# Shaping a minibinder for a Yersinia DUF3757 protein

The target is a DUF3757 domain-containing protein from Yersinia.

Target sequence: MTTKLVALSLFLFSQYILADEKFSCPSKSEINHQQGVYTSNDGKWLGVSLGTENNGYINSFMHVIYIPYKNLDQKIGTLTSCKYSLEFGSVDMYFRDEDSLGDGGMYLSIEGEINWLKSPELLYGSEAYMCTATHTNQCILKRLTHDIVSAYKATF

Starting minibinder: MSRKKRFEDVKDELRDIVKNLSPSEFAEIIRKFGDPELEVILYALLDLIEDADDPEYKEKLKEAYAAVHDAVISSRIEERRRRRR

This is the structural model for those sequences.
Amino acid sequence: MTTKLVALSLFLFSQYILADEKFSCPSKSEINHQQGVYTSNDGKWLGVSLGTENNGYINSFMHVIYIPYKNLDQKIGTLTSCKYSLEFGSVDMYFRDEDSLGDGGMYLSIEGEINWLKSPELLYGSEAYMCTATHTNQCILKRLTHDIVSAYKATF
Amino acid sequence: MSRKKRFEDVKDELRDIVKNLSPSEFAEIIRKFGDPELEVILYALLDLIEDADDPEYKEKLKEAYAAVHDAVISSRIEERRRRRR
């Protein structure tokens, strides 16, 4: 009995951990800029405005694009960028940390999240999903670890 | 480990290329790459821009970034057309 309860608890705890890092584009208050280079406070988001180097402050969040990986049953994918309007023009901000640039990609899921709509295929060349909500905290994804992705692949 | 070394090699190569080529020469070179390579180049240019101290060099990196950014969008559209055939 005790052994079965411990096993059930570990299973439930593992499923909770496996589900489980909320991920979103940075809010505009978290983004600083200098000479057309836009960075988040945590250093993980970076963008360069196109055109003139004095494009100004971030006006608003515009959208974020999610692209499923082809070989993961369309359930796991990545972001291309988070797009913001500026006083002049726009900027695409790209996420990068050690895990996304090292021996793996970024693994994200939008399953069960609202506000994601399939975008027209002609704009991006493959299946893509777009979130155009007004605030970045309304465009939520879940970030999966490489271990979670490996376990997911093993069940299929 | 091997991807980090390859990424650093891409950054090293880009430093030389961006210093030595005009924007039009760079744009012609990057046209030969597909999406996976262009994305690596994009992220490498972002790192180089963040780290650059010299204003003239930083501006050359930004010009290269703009060209790669445009190429990523164009390459996505062209790949879709090829798959429809």

All structures and binding effects described here come from computation, and none was measured.

## The binder's ends and central helices

The first variant, Lys4→Glu + Arg83→Phe, was predicted to weaken binding, so the starting sequence remained the working design. In the binder's first helix, Lys4 had only grazed target Glu98, while Arg83, in the fifth, lay near the like-charged target Lys70. Glu4 may have been repelled by Glu98, but the variant could not be placed reliably on the target.

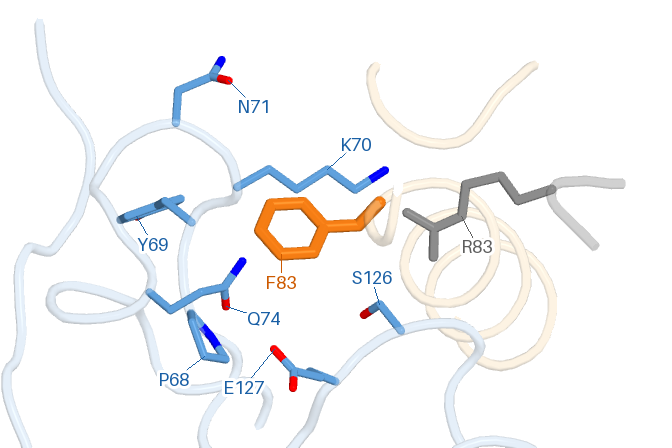
Arg83→Phe overlaid on the earlier pose near target Lys70 and Ser126, with the old side chain gray, the new one orange and target residues blue. Dashes in these pictures mark polar contacts in a single prediction; the text goes by what most predictions agree on, which may be fewer bonds.

With Tyr65→Lys + Arg83→Lys, predicted affinity fell sharply. Binder Tyr65, in the fourth helix, had rested on target Val48 and Leu50. The new pose was uncertain, but a charged lysine is plausibly a poor substitute for a ring on that greasy surface.

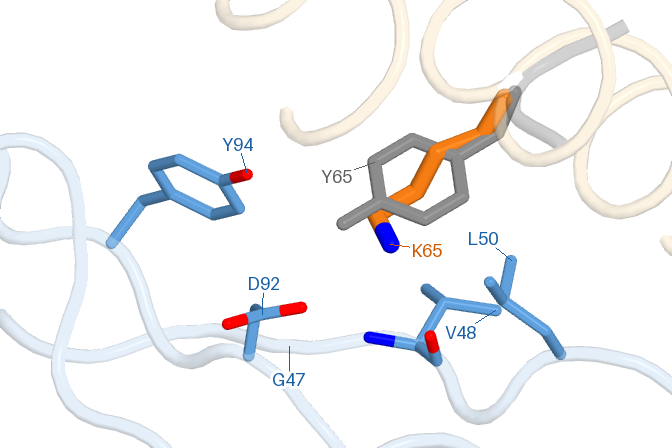
Tyr65→Lys overlaid on the earlier pose near target Val48 and Leu50.

Leu42→Arg + Arg83→Glu also brought a large decrease in predicted affinity, with no dependable pose. Binder Leu42, in the third helix, had leaned on target Tyr94. Glu83 could in principle attract target Lys70, but any such benefit may have been outweighed by putting a charge in place of the leucine.

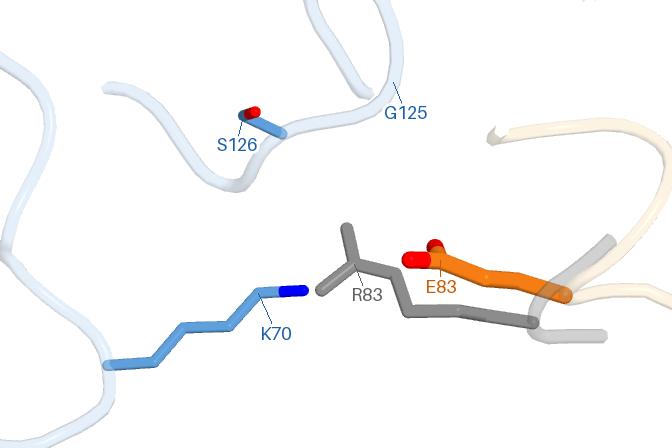
Arg83→Glu near target Lys70, Gly125 and Ser126.

Arg3→Tyr + Phe7→Lys left predicted affinity about the same and was not kept. Binder position 3 gave up a salt bridge to target Asp103 and lay against Leu101 and Gly102 instead. Position 7 made the opposite trade, leaving target Leu101 for a salt bridge to Glu98. The pose shifted, and the exchanges may have roughly cancelled.

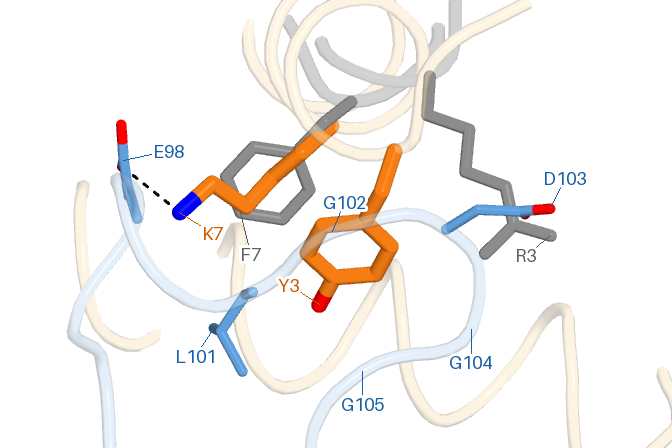
Arg3→Tyr + Phe7→Lys beside target Glu98, Leu101, Gly102 and Asp103.

## Around target Tyr94 and Asp92

Lys4→Phe + Tyr43→Phe was predicted to weaken binding greatly. Binder Tyr43 had lain against target Tyr94 and Arg96, and phenylalanine removes only its hydroxyl. Lys4 had hardly been involved. With the new pose unresolved, the contacts do not explain so large a loss.

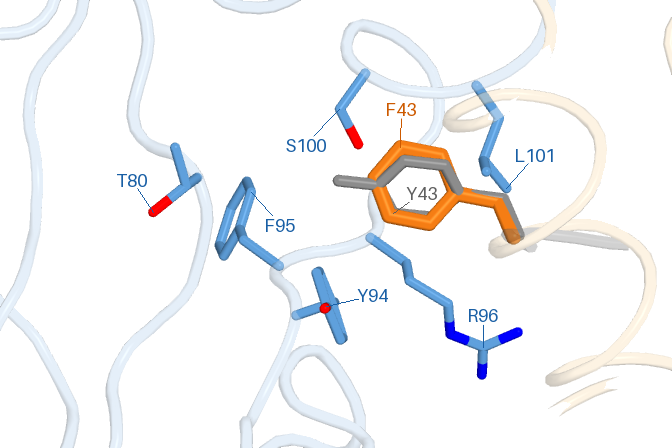
Tyr43→Phe near target Tyr94, Phe95 and Arg96.

Predicted affinity dropped steeply for Leu46→Ile + Arg80→Leu, which had no trustworthy pose. The binder's Leu46 had nestled against the target's own Leu46 and Tyr94, and binder Arg80 had formed a salt bridge with target Glu121. Isoleucine branches closer to the backbone and leucine has no charge, so either replacement could have hurt.

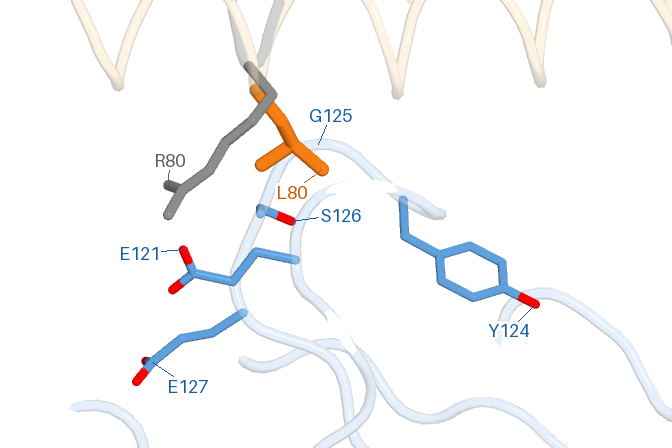
Arg80→Leu overlaid on the earlier pose near target Glu121 and Tyr124.

Tyr43→Leu + His69→Tyr made essentially no difference to predicted affinity and was set aside. Binder Leu43 still touched target Tyr94 but no longer reached Arg96. Tyr69 preserved the histidine's contact with target Leu50 and its hydrogen bond to Asp92, and also pressed against that aspartate. A small gain may have offset a small loss.

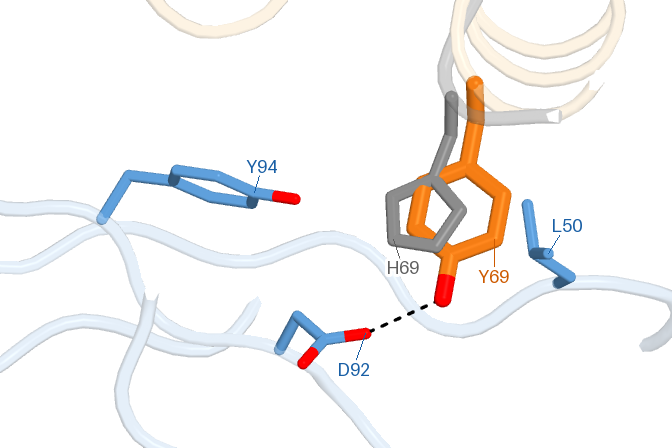
His69→Tyr beside target Leu50, Asp92 and Tyr94.

For Tyr43→Trp + Arg80→His, predicted affinity decreased. Tryptophan may have been too bulky for the binder tyrosine's place beside target Tyr94 and Arg96, and histidine is a short, mostly neutral stand-in for the arginine that paired with target Glu121. The modelled complex was too uncertain to test either idea.

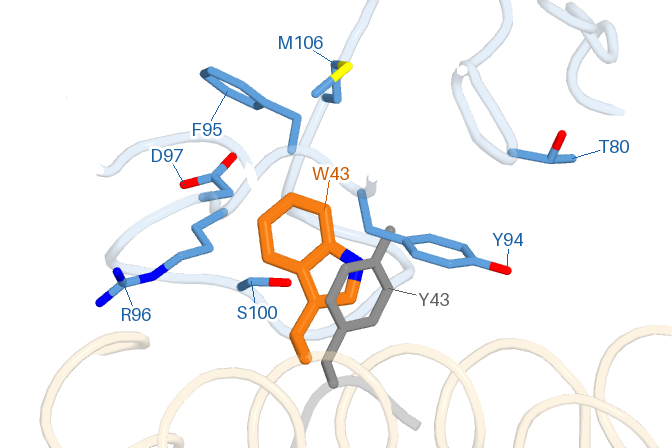
Tyr43→Trp near target Thr80, Tyr94 and Arg96.

## Along the target's strands

Lys58→Phe + Arg82→Ala was predicted to strengthen binding greatly and became the working design. Neither old binder residue had held a steady contact, and Ala82 made none, but Phe58 in the fourth helix settled against target Gln35 and Val37. Covering that surface with a ring is the likeliest source of the gain, although the replacements were not tried separately. The pose also shifted, parting the like charges of binder Glu59 and target Glu53 and breaking binder Arg80's salt bridge.

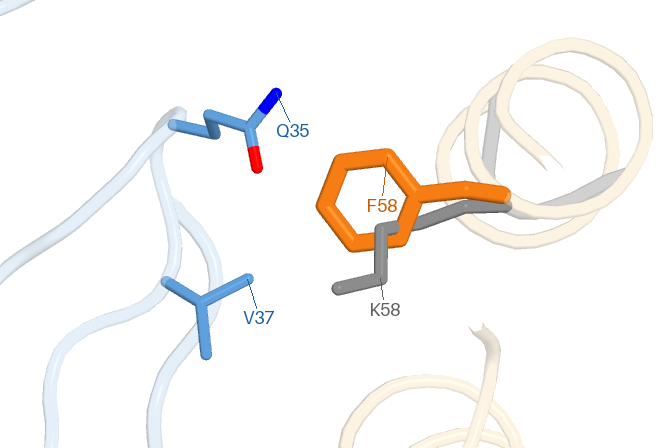
Lys58→Phe beside target Gln35 and Val37.

On this new background, Glu50→Gln + Arg76→Ile produced a large fall in predicted affinity. Binder Gln50 still touched target Leu46 but lost the glutamate's salt bridge to Arg96. Binder Arg76 had contacted target Thr80 and hydrogen-bonded to Tyr124, whereas Ile76 found no steady partner in the shifted pose. Both losses probably mattered.

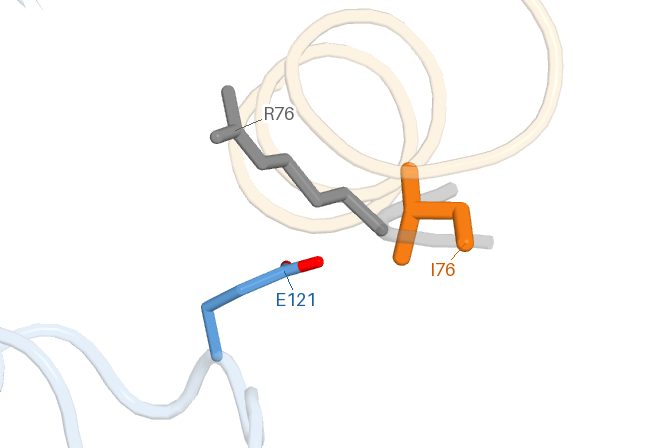
Arg76→Ile near target Glu121, with the old binder overlaid on the new pose.

Tyr65→Asp + Arg83→Lys was predicted to weaken binding severely, and no reliable pose emerged. Binder Arg83 had by now only brushed target Lys70, so suspicion falls on stripping the ring from target Val48 and Leu50. Charges of both signs had now fared badly at position 65, though always alongside Lys83.

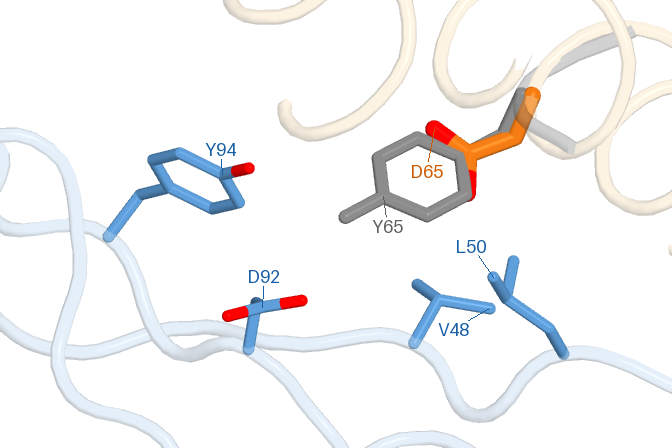
Tyr65→Asp overlaid on the earlier pose near target Val48, Leu50 and Asp92.

## The fifth helix and its neighbors

Predicted affinity rose with His69→Tyr + Arg81→Phe, and both replacements entered the working design. Binder Tyr69 kept the hydrogen bond to target Asp92 and traded contact with Tyr94 for Leu50. Arg81 had lacked a steady partner, but Phe81 tucked among target Lys118, Ser119, Leu123, Ala128, Tyr129 and Met130. As the pose shifted, binder Ile73, Ser74 and Ile77 also met the target. Tyr69 had earlier appeared in a neutral variant, which suggests, without proving, that filling this partly hydrophobic pocket mattered more.

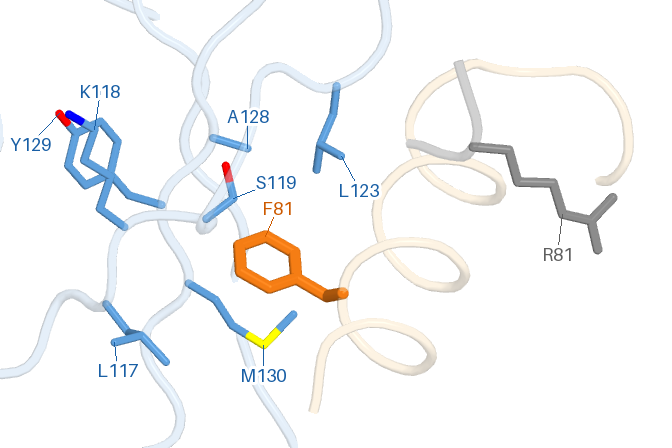
Arg81→Phe among target Leu123, Ala128, Tyr129 and Met130, with the old binder overlaid on the new pose.

Glu50→Thr + Arg84→Glu sent predicted affinity far down and left the pose in doubt. Threonine cannot reproduce binder Glu50's salt bridge to target Arg96. Binder Arg84 had touched target Glu121, so glutamate there may have added repulsion.

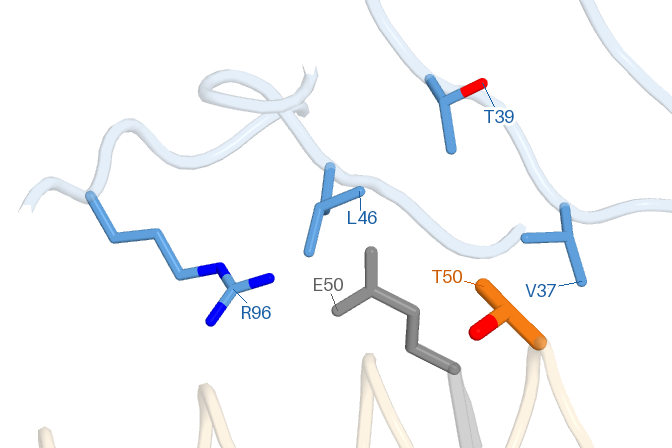
Glu50→Thr near target Val37, Leu46 and Arg96.

A large decrease in predicted affinity followed Phe7→Met + Phe81→Trp. Binder Met7 lost the contact with target Leu101, and Trp81 held none of the phenylalanine's pocket contacts. Nearby, binder Arg76 and Arg80 came away from target Tyr124 and Leu123, respectively. The larger ring may simply not have fitted.

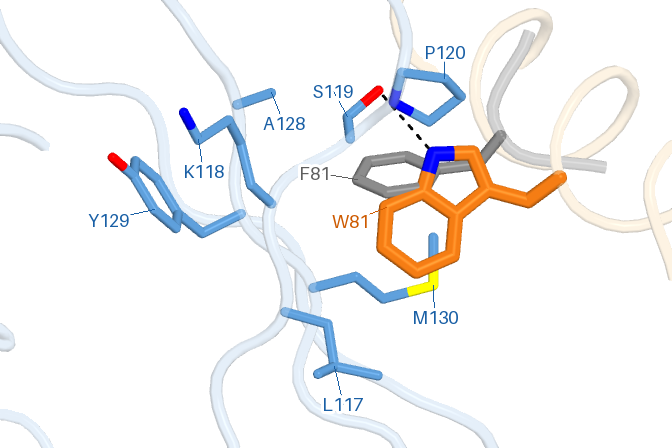
Phe81→Trp near target Lys118, Ala128, Tyr129 and Met130.

Tyr69→Lys + Arg76→Tyr was predicted to weaken binding substantially. Binder Lys69 formed a salt bridge with target Asp92 but gave up Leu50, while Tyr76 added target Leu123 to the existing Tyr124 contact. However, the pose moved, and binder Phe58, Ile73 and Ser74 each lost a partner. The new interactions apparently could not pay for the poorer overall fit.

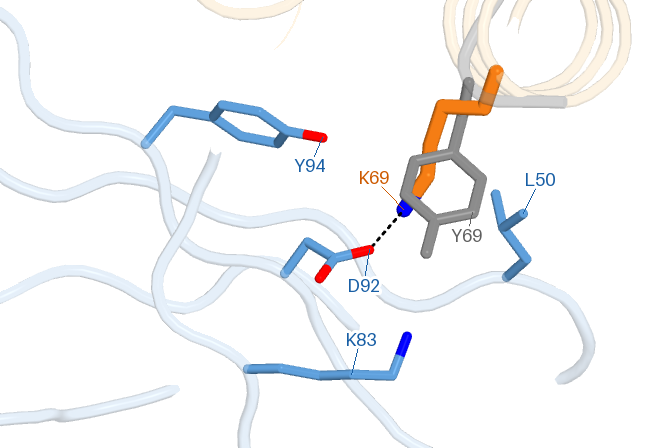
Tyr69→Lys beside target Leu50, Lys83, Asp92 and Tyr94.

With Phe7→Asp + Phe81→Ile, predicted affinity fell a long way, and the binder could not be positioned with certainty. Aspartate is a poor partner for target Leu101, and isoleucine may underfill the pocket by target Tyr129 and Met130. Position 7 had tolerated lysine in an earlier pairing, which points tentatively to position 81.

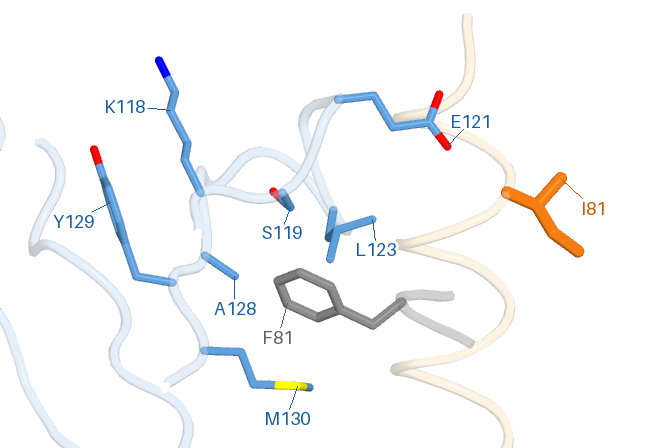
Phe81→Ile overlaid on the earlier pose near target Leu123, Tyr129 and Met130.

Leu42→Phe + Arg80→Lys greatly decreased predicted affinity. Binder Phe42 still met target Tyr94, but Lys80 lost the arginine's contacts with target Leu123 and Tyr124. The pose shifted, costing contacts at binder Tyr69, Ser74 and Ile77. Extra bulk at 42 may have displaced the binder, or position 80 may need arginine's broad, flat tip.

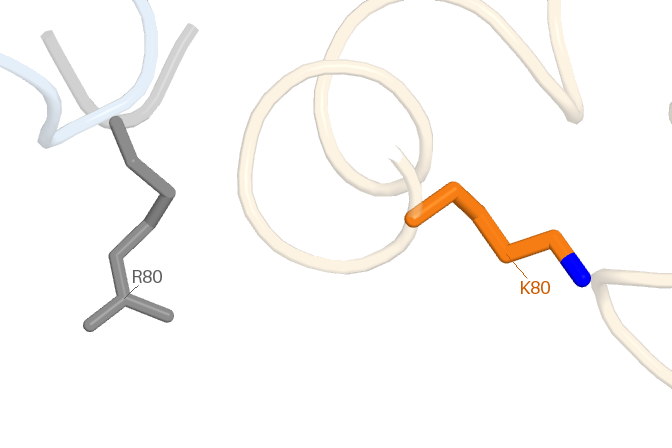
Arg80→Lys, with the old binder overlaid on the new pose and no target residue near enough to draw.

Arg76→Lys + Arg84→Phe increased predicted affinity and was adopted. Binder Lys76 stayed against target Tyr124. Where Arg84 had touched only target Glu121, Phe84 spread across Pro120, Glu121 and Leu123, and binder Ile77 gained contact with Tyr124. The ring's cover of proline and leucine is a plausible cause, though it was not tested alone.

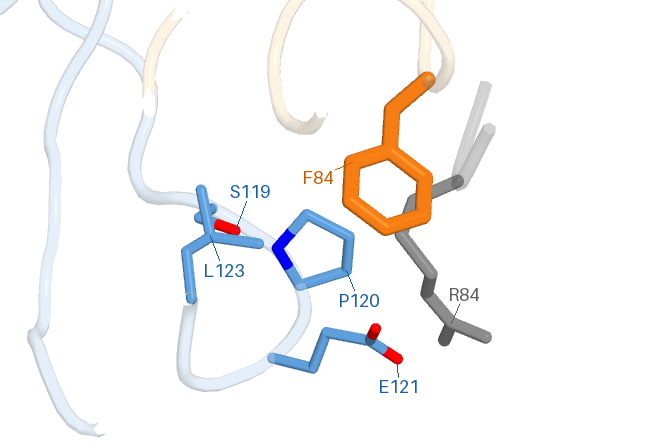
Arg84→Phe beside target Ser119, Pro120, Glu121 and Leu123.

## The whole interface

That last variant was the best overall, with a confidently modelled interface and predicted affinity far above the start. It carried Lys58→Phe + His69→Tyr + Arg76→Lys + Arg81→Phe + Arg82→Ala + Arg84→Phe.

Final sequence: MSRKKRFEDVKDELRDIVKNLSPSEFAEIIRKFGDPELEVILYALLDLIEDADDPEYFEKLKEAYAAVYDAVISSKIEERFARFR

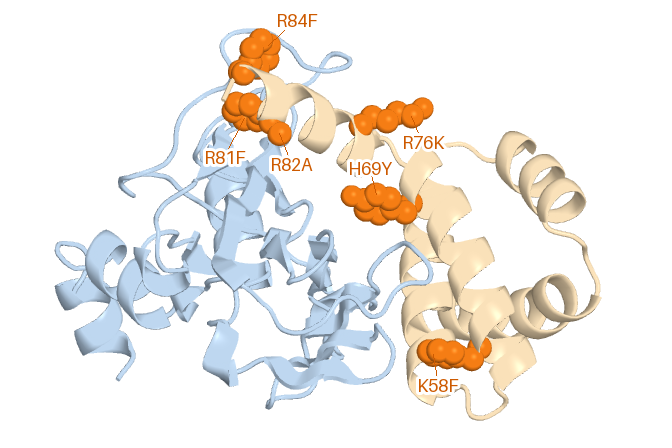
The final complex, with the target pale blue, the binder pale orange and side chains that differ from the start as orange spheres.

The predictions favor a binder that covers the target's strands with hydrophobic side chains. Binder Leu42, Tyr43 and Leu46 surround target Tyr94, Phe58 covers target Val37, and Tyr65 lies over target Val48 and Leu50. Binder Tyr69 combines a ring against target Leu50 with a hydrogen bond to Asp92. On the fifth helix, they favor phenylalanine at 81 for the pocket by target Tyr129 and Met130, and at 84 against target Pro120 and Leu123. Every improvement introduced a phenylalanine where a basic residue had made little or no contact.

Charge appears useful where it has a partner. Binder Asp47 and Glu50 pair with target Arg96, and Glu78 with target Lys83, although of these only Glu50 was varied. Long basic side chains, binder Lys76 and Arg80, lie along target Tyr124. The first helix seems more adaptable.

Because replacements came in pairs, the cautions are inferences. The predictions argue against charges at binder positions 42 and 65, lysine at 69, removing the acid at 50, replacing Arg80, and exchanging Phe81 for a larger or smaller side chain.